# Antibody Fv mutants against the bacterial regulatory protein ArsR

Target, ArsR: MSPRRSSPKPQAKAKIFAALGDETRLSLLVRLSDGQRQSIAQLTEGSKLTRQAVTKHLRILERVRIVHSTRAGRESLFEFNPKPLDELKRYLDLVSERWDQTLSRLKSFVEINEE

Starting Fv, numbered sequentially along each chain: VH: QVQLVQSGAEVKKPGSSVKVSCKASGGSILFMLLHWVRQAPGQGLEYLGYIIPITDDTNYNEKFKGRVTITADKSTSTAYMELSSLRSEDTAVYYCARPDPEKWTGPFAYWGQGTMVTVSS VL: DVVMTQSPLSLPVTLGQPASISCRSSQSLLDSEEDTLLYWFQQRPGQSPRRLIYKASERDSGVPDRFSGSGSGTDFTLKISRVEAEDVGVYYCMQSYRYPPTFGQGTKLEIK

Computed backbone of the complex, before any changes:
Amino acid sequence: MSPRRSSPKPQAKAKIFAALGDETRLSLLVRLSDGQRQSIAQLTEGSKLTRQAVTKHLRILERVRIVHSTRAGRESLFEFNPKPLDELKRYLDLVSERWDQTLSRLKSFVEINEE
Amino acid sequence: QVQLVQSGAEVKKPGSSVKVSCKASGGSILFMLLHWVRQAPGQGLEYLGYIIPITDDTNYNEKFKGRVTITADKSTSTAYMELSSLRSEDTAVYYCARPDPEKWTGPFAYWGQGTMVTVSS
Amino acid sequence: DVVMTQSPLSLPVTLGQPASISCRSSQSLLDSEEDTLLYWFQQRPGQSPRRLIYKASERDSGVPDRFSGSGSGTDFTLKISRVEAEDVGVYYCMQSYRYPPTFGQGTKLEIK
Repeated sequence: MSPRRSSPKPQAKAKIFAALGDETRLSLLVRLSDGQRQSIAQLTEGSKLTRQAVTKHLRILERVRIVHSTRAGRESLFEFNPKPLDELKRYLDLVSERWDQTLSRLKSFVEINEE
Repeated sequence: QVQLVQSGAEVKKPGSSVKVSCKASGGSILFMLLHWVRQAPGQGLEYLGYIIPITDDTNYNEKFKGRVTITADKSTSTAYMELSSLRSEDTAVYYCARPDPEKWTGPFAYWGQGTMVTVSS
Repeated sequence: DVVMTQSPLSLPVTLGQPASISCRSSQSLLDSEEDTLLYWFQQRPGQSPRRLIYKASERDSGVPDRFSGSGSGTDFTLKISRVEAEDVGVYYCMQSYRYPPTFGQGTKLEIK
């Protein structure tokens, strides 16, 4: 049974979590999510990292589509793409709801068996 | 409703330090840049720096590097700006500012009420 | 740093008349064909600044439609189609294209 378009598959979500599991990448993402487009040079200037390190981190975020780049002359400008995170939020809401149901069933089972 | 509430006015002597607080409500402090700006009496606006509270990453305007420290306490949703080695030229109103928590409209969407810091002998 | 230069620095205006404030950046603020990281703020006497315009031309929520922003590259304009008494204050442009963000000197709007 194919999943609906509204949520990505668990493997894709795991890659998104892995991409977000680094403080440097989180900081870069926050700078971009504030509605600004930035080149690698601009992001390097605002950070304590080398240009090579910033490039590496941005490509990791781009691989999971959390950022995307466009050409503006000789520069690539990076911007935040909120869509994968919105989908991840929806997935987490579903998991949390199912977990509540599971805990409710476990609580009922434990209470019955303790008597 | 998004709100930034700052600590009260302070009078300081030259050479001392001041620490101004900025408490956020009506939106998460974690995933955003919180900026600090100051305004000397009758003058324009001057940028100090930012913090990203979720990672504690900071960046300071080079003019103030070495004298300014920006921190955040995530448990109280409060950011702090400390300015050391105060001079009379540091007399100003200090503001915190943040982006809209729900709209991607860029920085400085909401401002604190300002904190007057007076440096006098 | 990107230098932001406003003109005029003082702007007396008759009630009901239009007002225009110019802002020039020392560097182009174009990062792509769609985003210009230029902002306008209003500071009424005794108050904190209030953002009016983001991305050069977009009005913030609750900002009257008599305020409009325009421009690109290095030259930007804030216009007020009909000045009202509540519009008295100082207006600042700001860029966030290059770190650090920098503000213009301010334009003081007064009713004459």

All structures and effects of edits here are computed predictions, not measurements.

## 1. Light-chain Leu37Ala

If light-chain Leu37Ala is introduced, predicted binding stays about the same. Leu37, in CDR-L1, only grazes Gly35 in a target loop, and alanine does likewise, so the longer side chain seems to add little. Elsewhere, heavy-chain Asp57 gains contact with target Ser47. The starting Fv remains the best design so far.

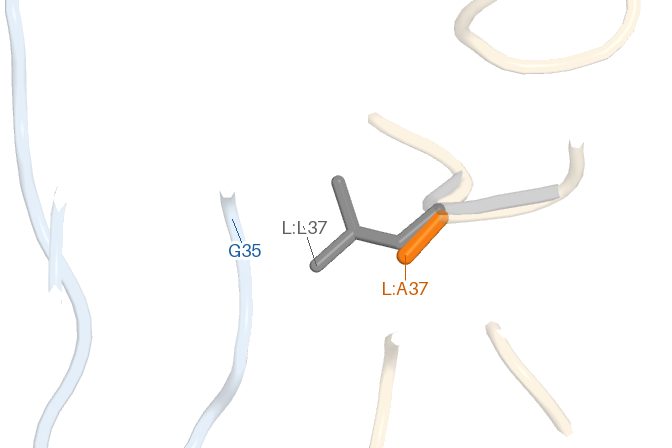
Light-chain Leu37Ala near target Gly35, with the old binder overlaid on the new pose, the old side chain gray, the new one orange and the target blue. In every panel, a dashed line is a polar contact in that particular model; some don't hold up in repeat predictions, and the text doesn't count them.

## 2. Heavy-chain Pro107Tyr

Heavy-chain Pro107Tyr, against ArsR: a predicted regression from the best design so far. Pro107, in CDR-H3, rests against target Asp34, whereas the mutant has no reliable placement. A bulky aromatic ring may not fit where the compact proline sits, or the loop may need proline's rigidity. Pro107 stays.

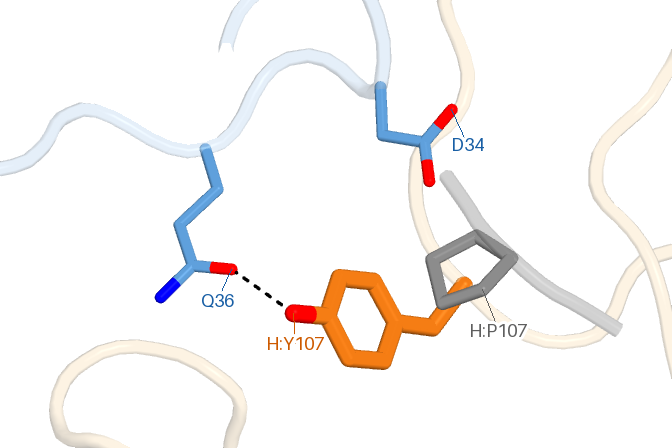
Heavy-chain Pro107Tyr with target Asp34 and Gln36.

## 3. Light-chain Asp35Glu and Arg98Lys

Asp35Glu and Arg98Lys in the light chain: likely a poorer binder than the best design so far. Asp35 in CDR-L1 forms a salt bridge with target Arg37, and Arg98 in CDR-L3 forms one with target Glu45. Both edits preserve charge, which suggests that side-chain reach and shape also matter. The mutant's pose is uncertain, and neither edit can be blamed alone. Both are dropped.

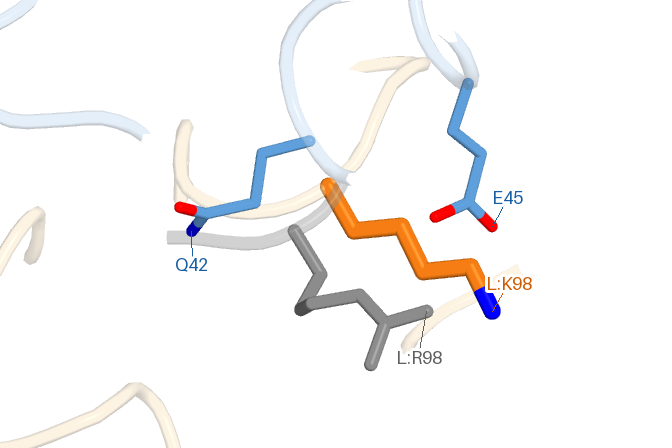
Light-chain Arg98Lys with target Gln42 and Glu45.

## 4. Heavy-chain Phe31Asn

If heavy-chain Phe31Asn is introduced, binding is expected to weaken. Phe31, in CDR-H1, lies against Val30 on a target helix. A small polar amide is probably a poor substitute for a ring covering that nonpolar side chain, though the new contacts cannot be assigned with confidence. Phe31 is retained.

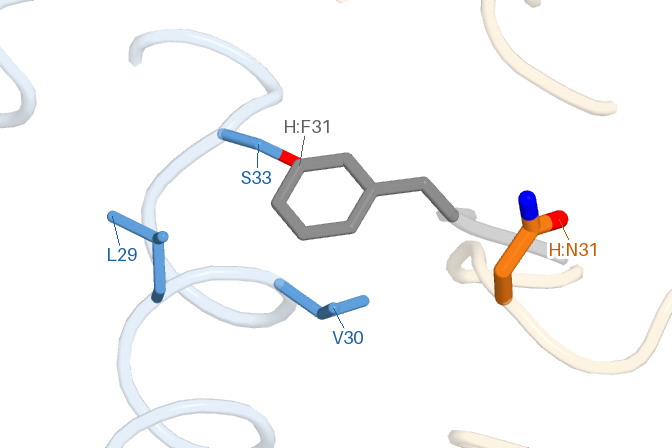
Heavy-chain Phe31Asn with target Leu29, Val30 and Ser33.

## 5. Heavy-chain Phe31Tyr and Thr55Asn

Heavy-chain Phe31Tyr with Thr55Asn: a predicted step back from the best design so far. Phe31 touches target Val30, while Thr55 in CDR-H2 sits against target Glu23 and Leu26 and hydrogen-bonds to Ser27. The mutant gives no dependable pose. An added hydroxyl near valine could be unfavorable, as could losing threonine's pairing of methyl and hydroxyl groups, but the effects cannot be separated. Neither edit is kept.

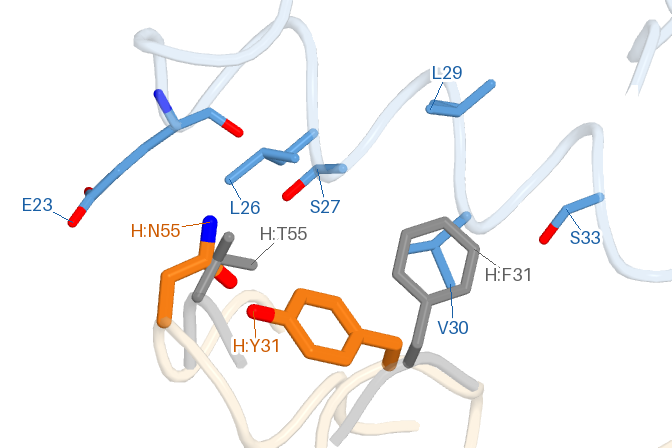
Heavy-chain Phe31Tyr and Thr55Asn, overlaid on the earlier pose, with target Glu23, Leu26, Ser27 and Val30.

## 6. Heavy-chain Leu30Arg and light-chain Asp31Leu

Heavy-chain Leu30Arg and light-chain Asp31Leu together: likely a better binder than the best design so far. Heavy-chain position 30, in CDR-H1, has no consistent target contact before or after. Light-chain Asp31, in CDR-L1, also has none, but leucine there meets target Arg37 and Leu77. The pose shifts, and light-chain Tyr39 gains a hydrogen bond to target Gln36.

Nonpolar contact with Leu77 and the aliphatic stem of Arg37 is a plausible explanation, although neither edit is tested alone. Both carry forward.

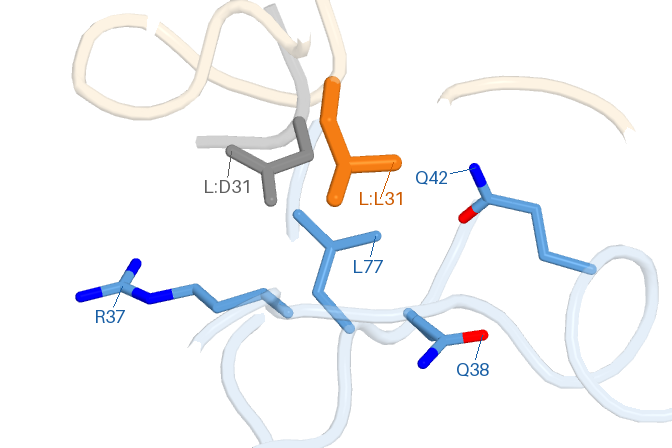
Light-chain Asp31Leu with target Arg37, Gln38, Gln42 and Leu77.

## 7. Heavy-chain Leu33Lys

If heavy-chain Leu33Lys is introduced, predicted binding weakens sharply. In the best design so far, this CDR-H1 leucine nestles against target Val30, Arg31 and Asp34. The mutant cannot be placed reliably. Partly burying a positive charge beside valine and arginine probably costs more than any pairing with Asp34 could return. Leu33 stays.

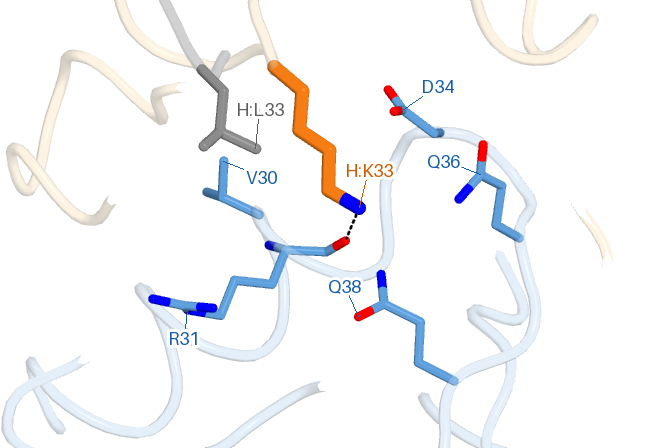
Heavy-chain Leu33Lys with target Val30, Arg31 and Asp34.

## 8. Heavy-chain Phe31Tyr and Met32Thr

Heavy-chain Phe31Tyr with Met32Thr, against ArsR: a computed regression from the best design so far. Both CDR-H1 residues border target Val30, Phe31 closely and Met32 only marginally. Their replacements' contacts are unresolved. Every mutant replacing Phe31 has fared worse, which fits a preference for phenylalanine, but tyrosine is not tested alone, and the branched threonine could disturb the loop. Both edits are discarded.

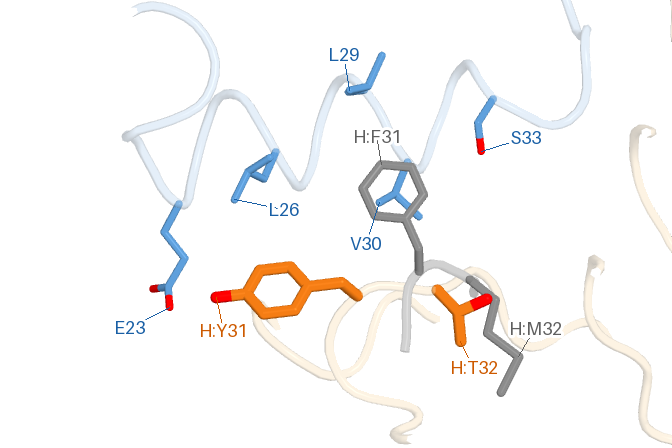
Heavy-chain Phe31Tyr and Met32Thr with target Leu26, Leu29, Val30 and Ser33.

## 9. Light-chain Leu37Thr

Leu37Thr in the light chain: likely on par with the best design so far. In the current pose Leu37 leans on target Gln36, and threonine preserves that contact. Together with the alanine mutant, this suggests that the position tolerates smaller side chains, polar or not. The edit is not carried forward.

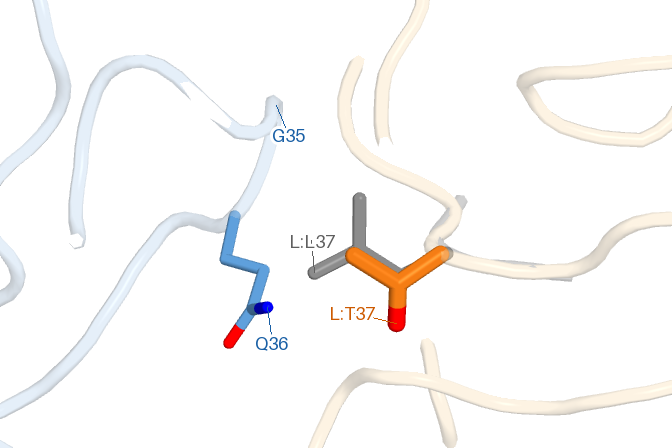
Light-chain Leu37Thr near target Gly35 and Gln36, with the old binder overlaid on the new pose.

## 10. Heavy-chain Pro107Glu and light-chain Tyr97Leu

If heavy-chain Pro107Glu and light-chain Tyr97Leu are introduced, binding is predicted to weaken. Pro107 contacts target Asp34, so glutamate may bring like charges together or loosen the loop. Tyr97, in CDR-L3, hydrogen-bonds to target Gln42 through its backbone. Leucine could in principle keep that bond, but the mutant's pose is too uncertain to tell. Either edit could be responsible, and both are dropped.

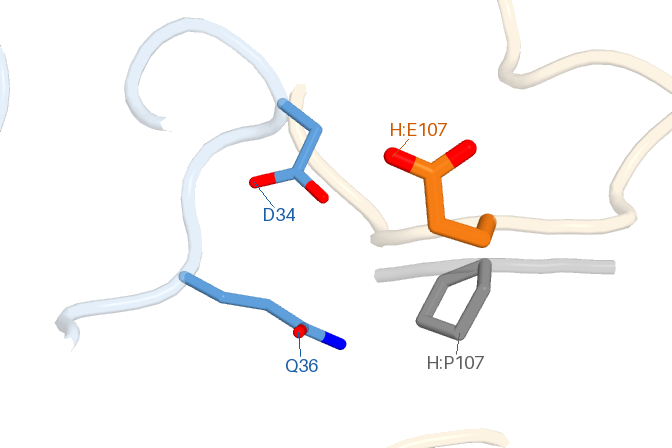
Heavy-chain Pro107Glu with target Asp34 and Gln36.

## 11. Light-chain Leu31Tyr

Light-chain Leu31Tyr, against ArsR: a large predicted regression from the best design so far. Leu31 fits against target Arg37 and Leu77, while the tyrosine mutant has no well-defined binding mode. The site seems to suit a medium aliphatic side chain, with perhaps too little room for a long, rigid ring. Leu31 is retained.

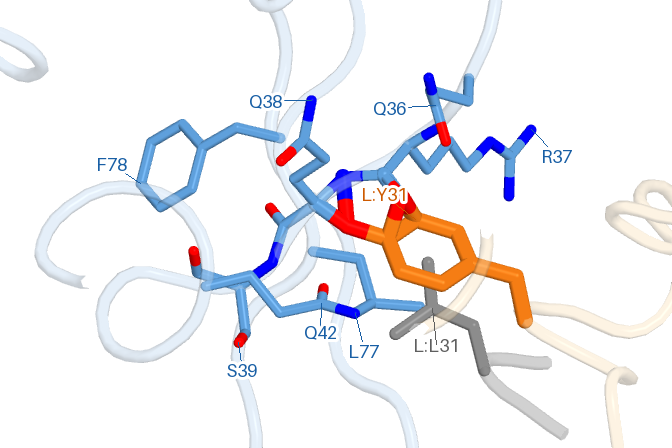
Light-chain Leu31Tyr with target Arg37, Gln38, Gln42 and Leu77.

## 12. Heavy-chain Trp104Arg

Trp104Arg in the heavy chain: likely a far better binder than the best design so far. The CDR-H3 tryptophan contacts target Ser33, Gly35 and Phe80, whereas arginine lies along Asp34, Gly35, Phe80 and Pro82. Heavy-chain Thr105 gains a backbone-to-backbone hydrogen bond with target Asp34, and heavy-chain Ile54 and Thr55 gain packing against target Leu26. Light-chain Glu34 loses its salt bridge to target Arg37.

The slimmer, flexible arginine may let CDR-H3 settle against the target loop. Its charge may also suit the nearby Asp34, though no salt bridge appears between them. The edit carries forward.

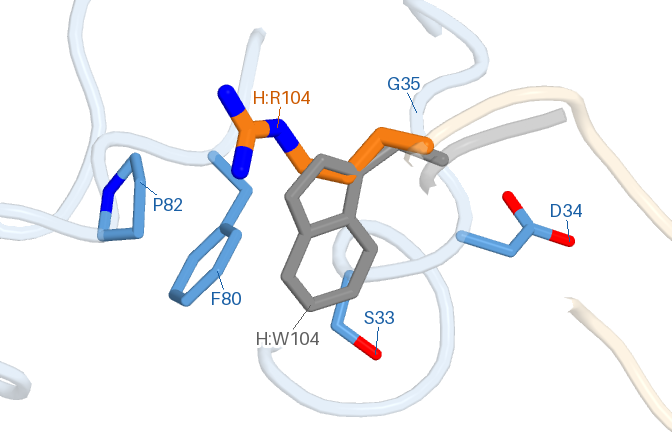
Heavy-chain Trp104Arg with target Ser33, Asp34, Gly35, Phe80 and Pro82.

## 13. Heavy-chain Thr55Tyr

If heavy-chain Thr55Tyr is introduced, modelled binding becomes much weaker. Thr55 fits against target Glu23 and Leu26 while hydrogen-bonding to Ser27, and no trustworthy pose emerges with tyrosine. The ring probably crowds the helix and holds its hydroxyl too far out to keep the bond. A need for threonine's particular shape would also fit the earlier mutant containing Thr55Asn. Thr55 stays.

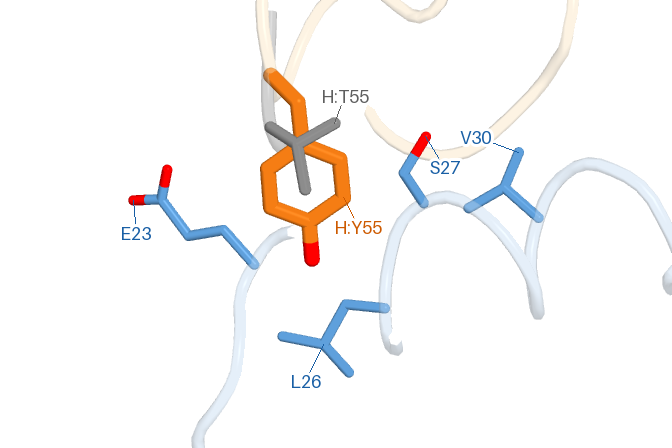
Heavy-chain Thr55Tyr with target Glu23, Leu26, Ser27 and Val30.

## 14. Heavy-chain Pro99Gly

Heavy-chain Pro99Gly, against ArsR: a predicted improvement on the best design so far. Pro99, in CDR-H3, presses against target Asp34, which glycine only brushes. Heavy-chain Leu33, Ile54 and Arg104 also lose their contacts with target Val30, Leu26 and Phe80, respectively. These losses do not explain the gain, though glycine may allow a less strained loop backbone. The edit is kept.

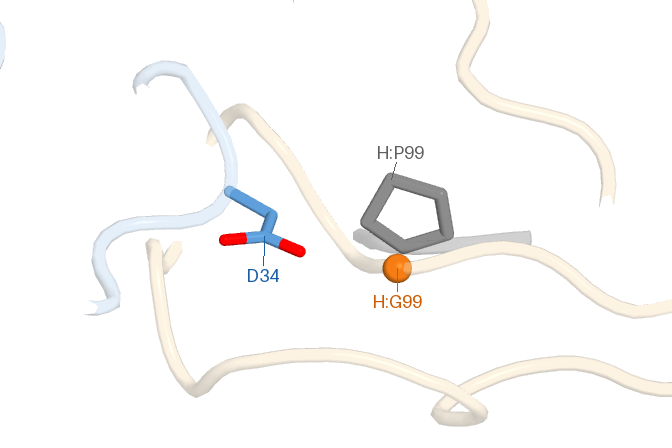
Heavy-chain Pro99Gly with target Asp34.

## The final design

The best design overall carries heavy-chain Leu30Arg, Pro99Gly and Trp104Arg with light-chain Asp31Leu. It is predicted to bind far better than the start, with a confidently modelled interface.

Final Fv: VH: QVQLVQSGAEVKKPGSSVKVSCKASGGSIRFMLLHWVRQAPGQGLEYLGYIIPITDDTNYNEKFKGRVTITADKSTSTAYMELSSLRSEDTAVYYCARGDPEKRTGPFAYWGQGTMVTVSS VL: DVVMTQSPLSLPVTLGQPASISCRSSQSLLLSEEDTLLYWFQQRPGQSPRRLIYKASERDSGVPDRFSGSGSGTDFTLKISRVEAEDVGVYYCMQSYRYPPTFGQGTKLEIK

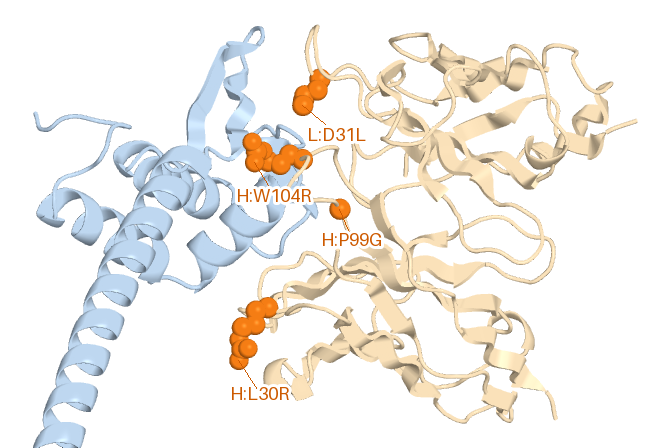
The whole final complex, with ArsR pale blue, the binder pale orange and the side chains that differ from the start as orange spheres.

## What ArsR wants from a binder

Along the target helix from Glu23 to Arg31, the predictions favor nonpolar packing by heavy-chain Leu33 and a compact hydrogen-bonding threonine at heavy-chain position 55. Heavy-chain Ile52 and Asp57 also contact this helix but are untested. Heavy-chain Phe31 appears worth keeping, although it is not among the final contacts.

At target Asp34 and Gly35, they favor a CDR-H3 with arginine at 104, glycine at 99 and proline at 107, with heavy-chain Thr105 and Gly106 bonding backbone to backbone with Asp34.

On the light chain, they favor a medium nonpolar residue, Leu31, against target Arg37 and Leu77. In the final model, light-chain Glu34 again joins Asp35 in salt bridges to target Arg37, and light-chain Arg98 pairs with target Glu45. Light-chain Tyr39 and Ser96 hydrogen-bond to target Gln36, while light-chain position 37 tolerates smaller residues.

The predictions most strongly disfavor lysine at heavy-chain 33 and tyrosine at heavy-chain 55 or light-chain 31. They also argue against asparagine at heavy-chain 31, a bulky ring at heavy-chain 107, and assuming that residues of like charge are interchangeable in salt bridges.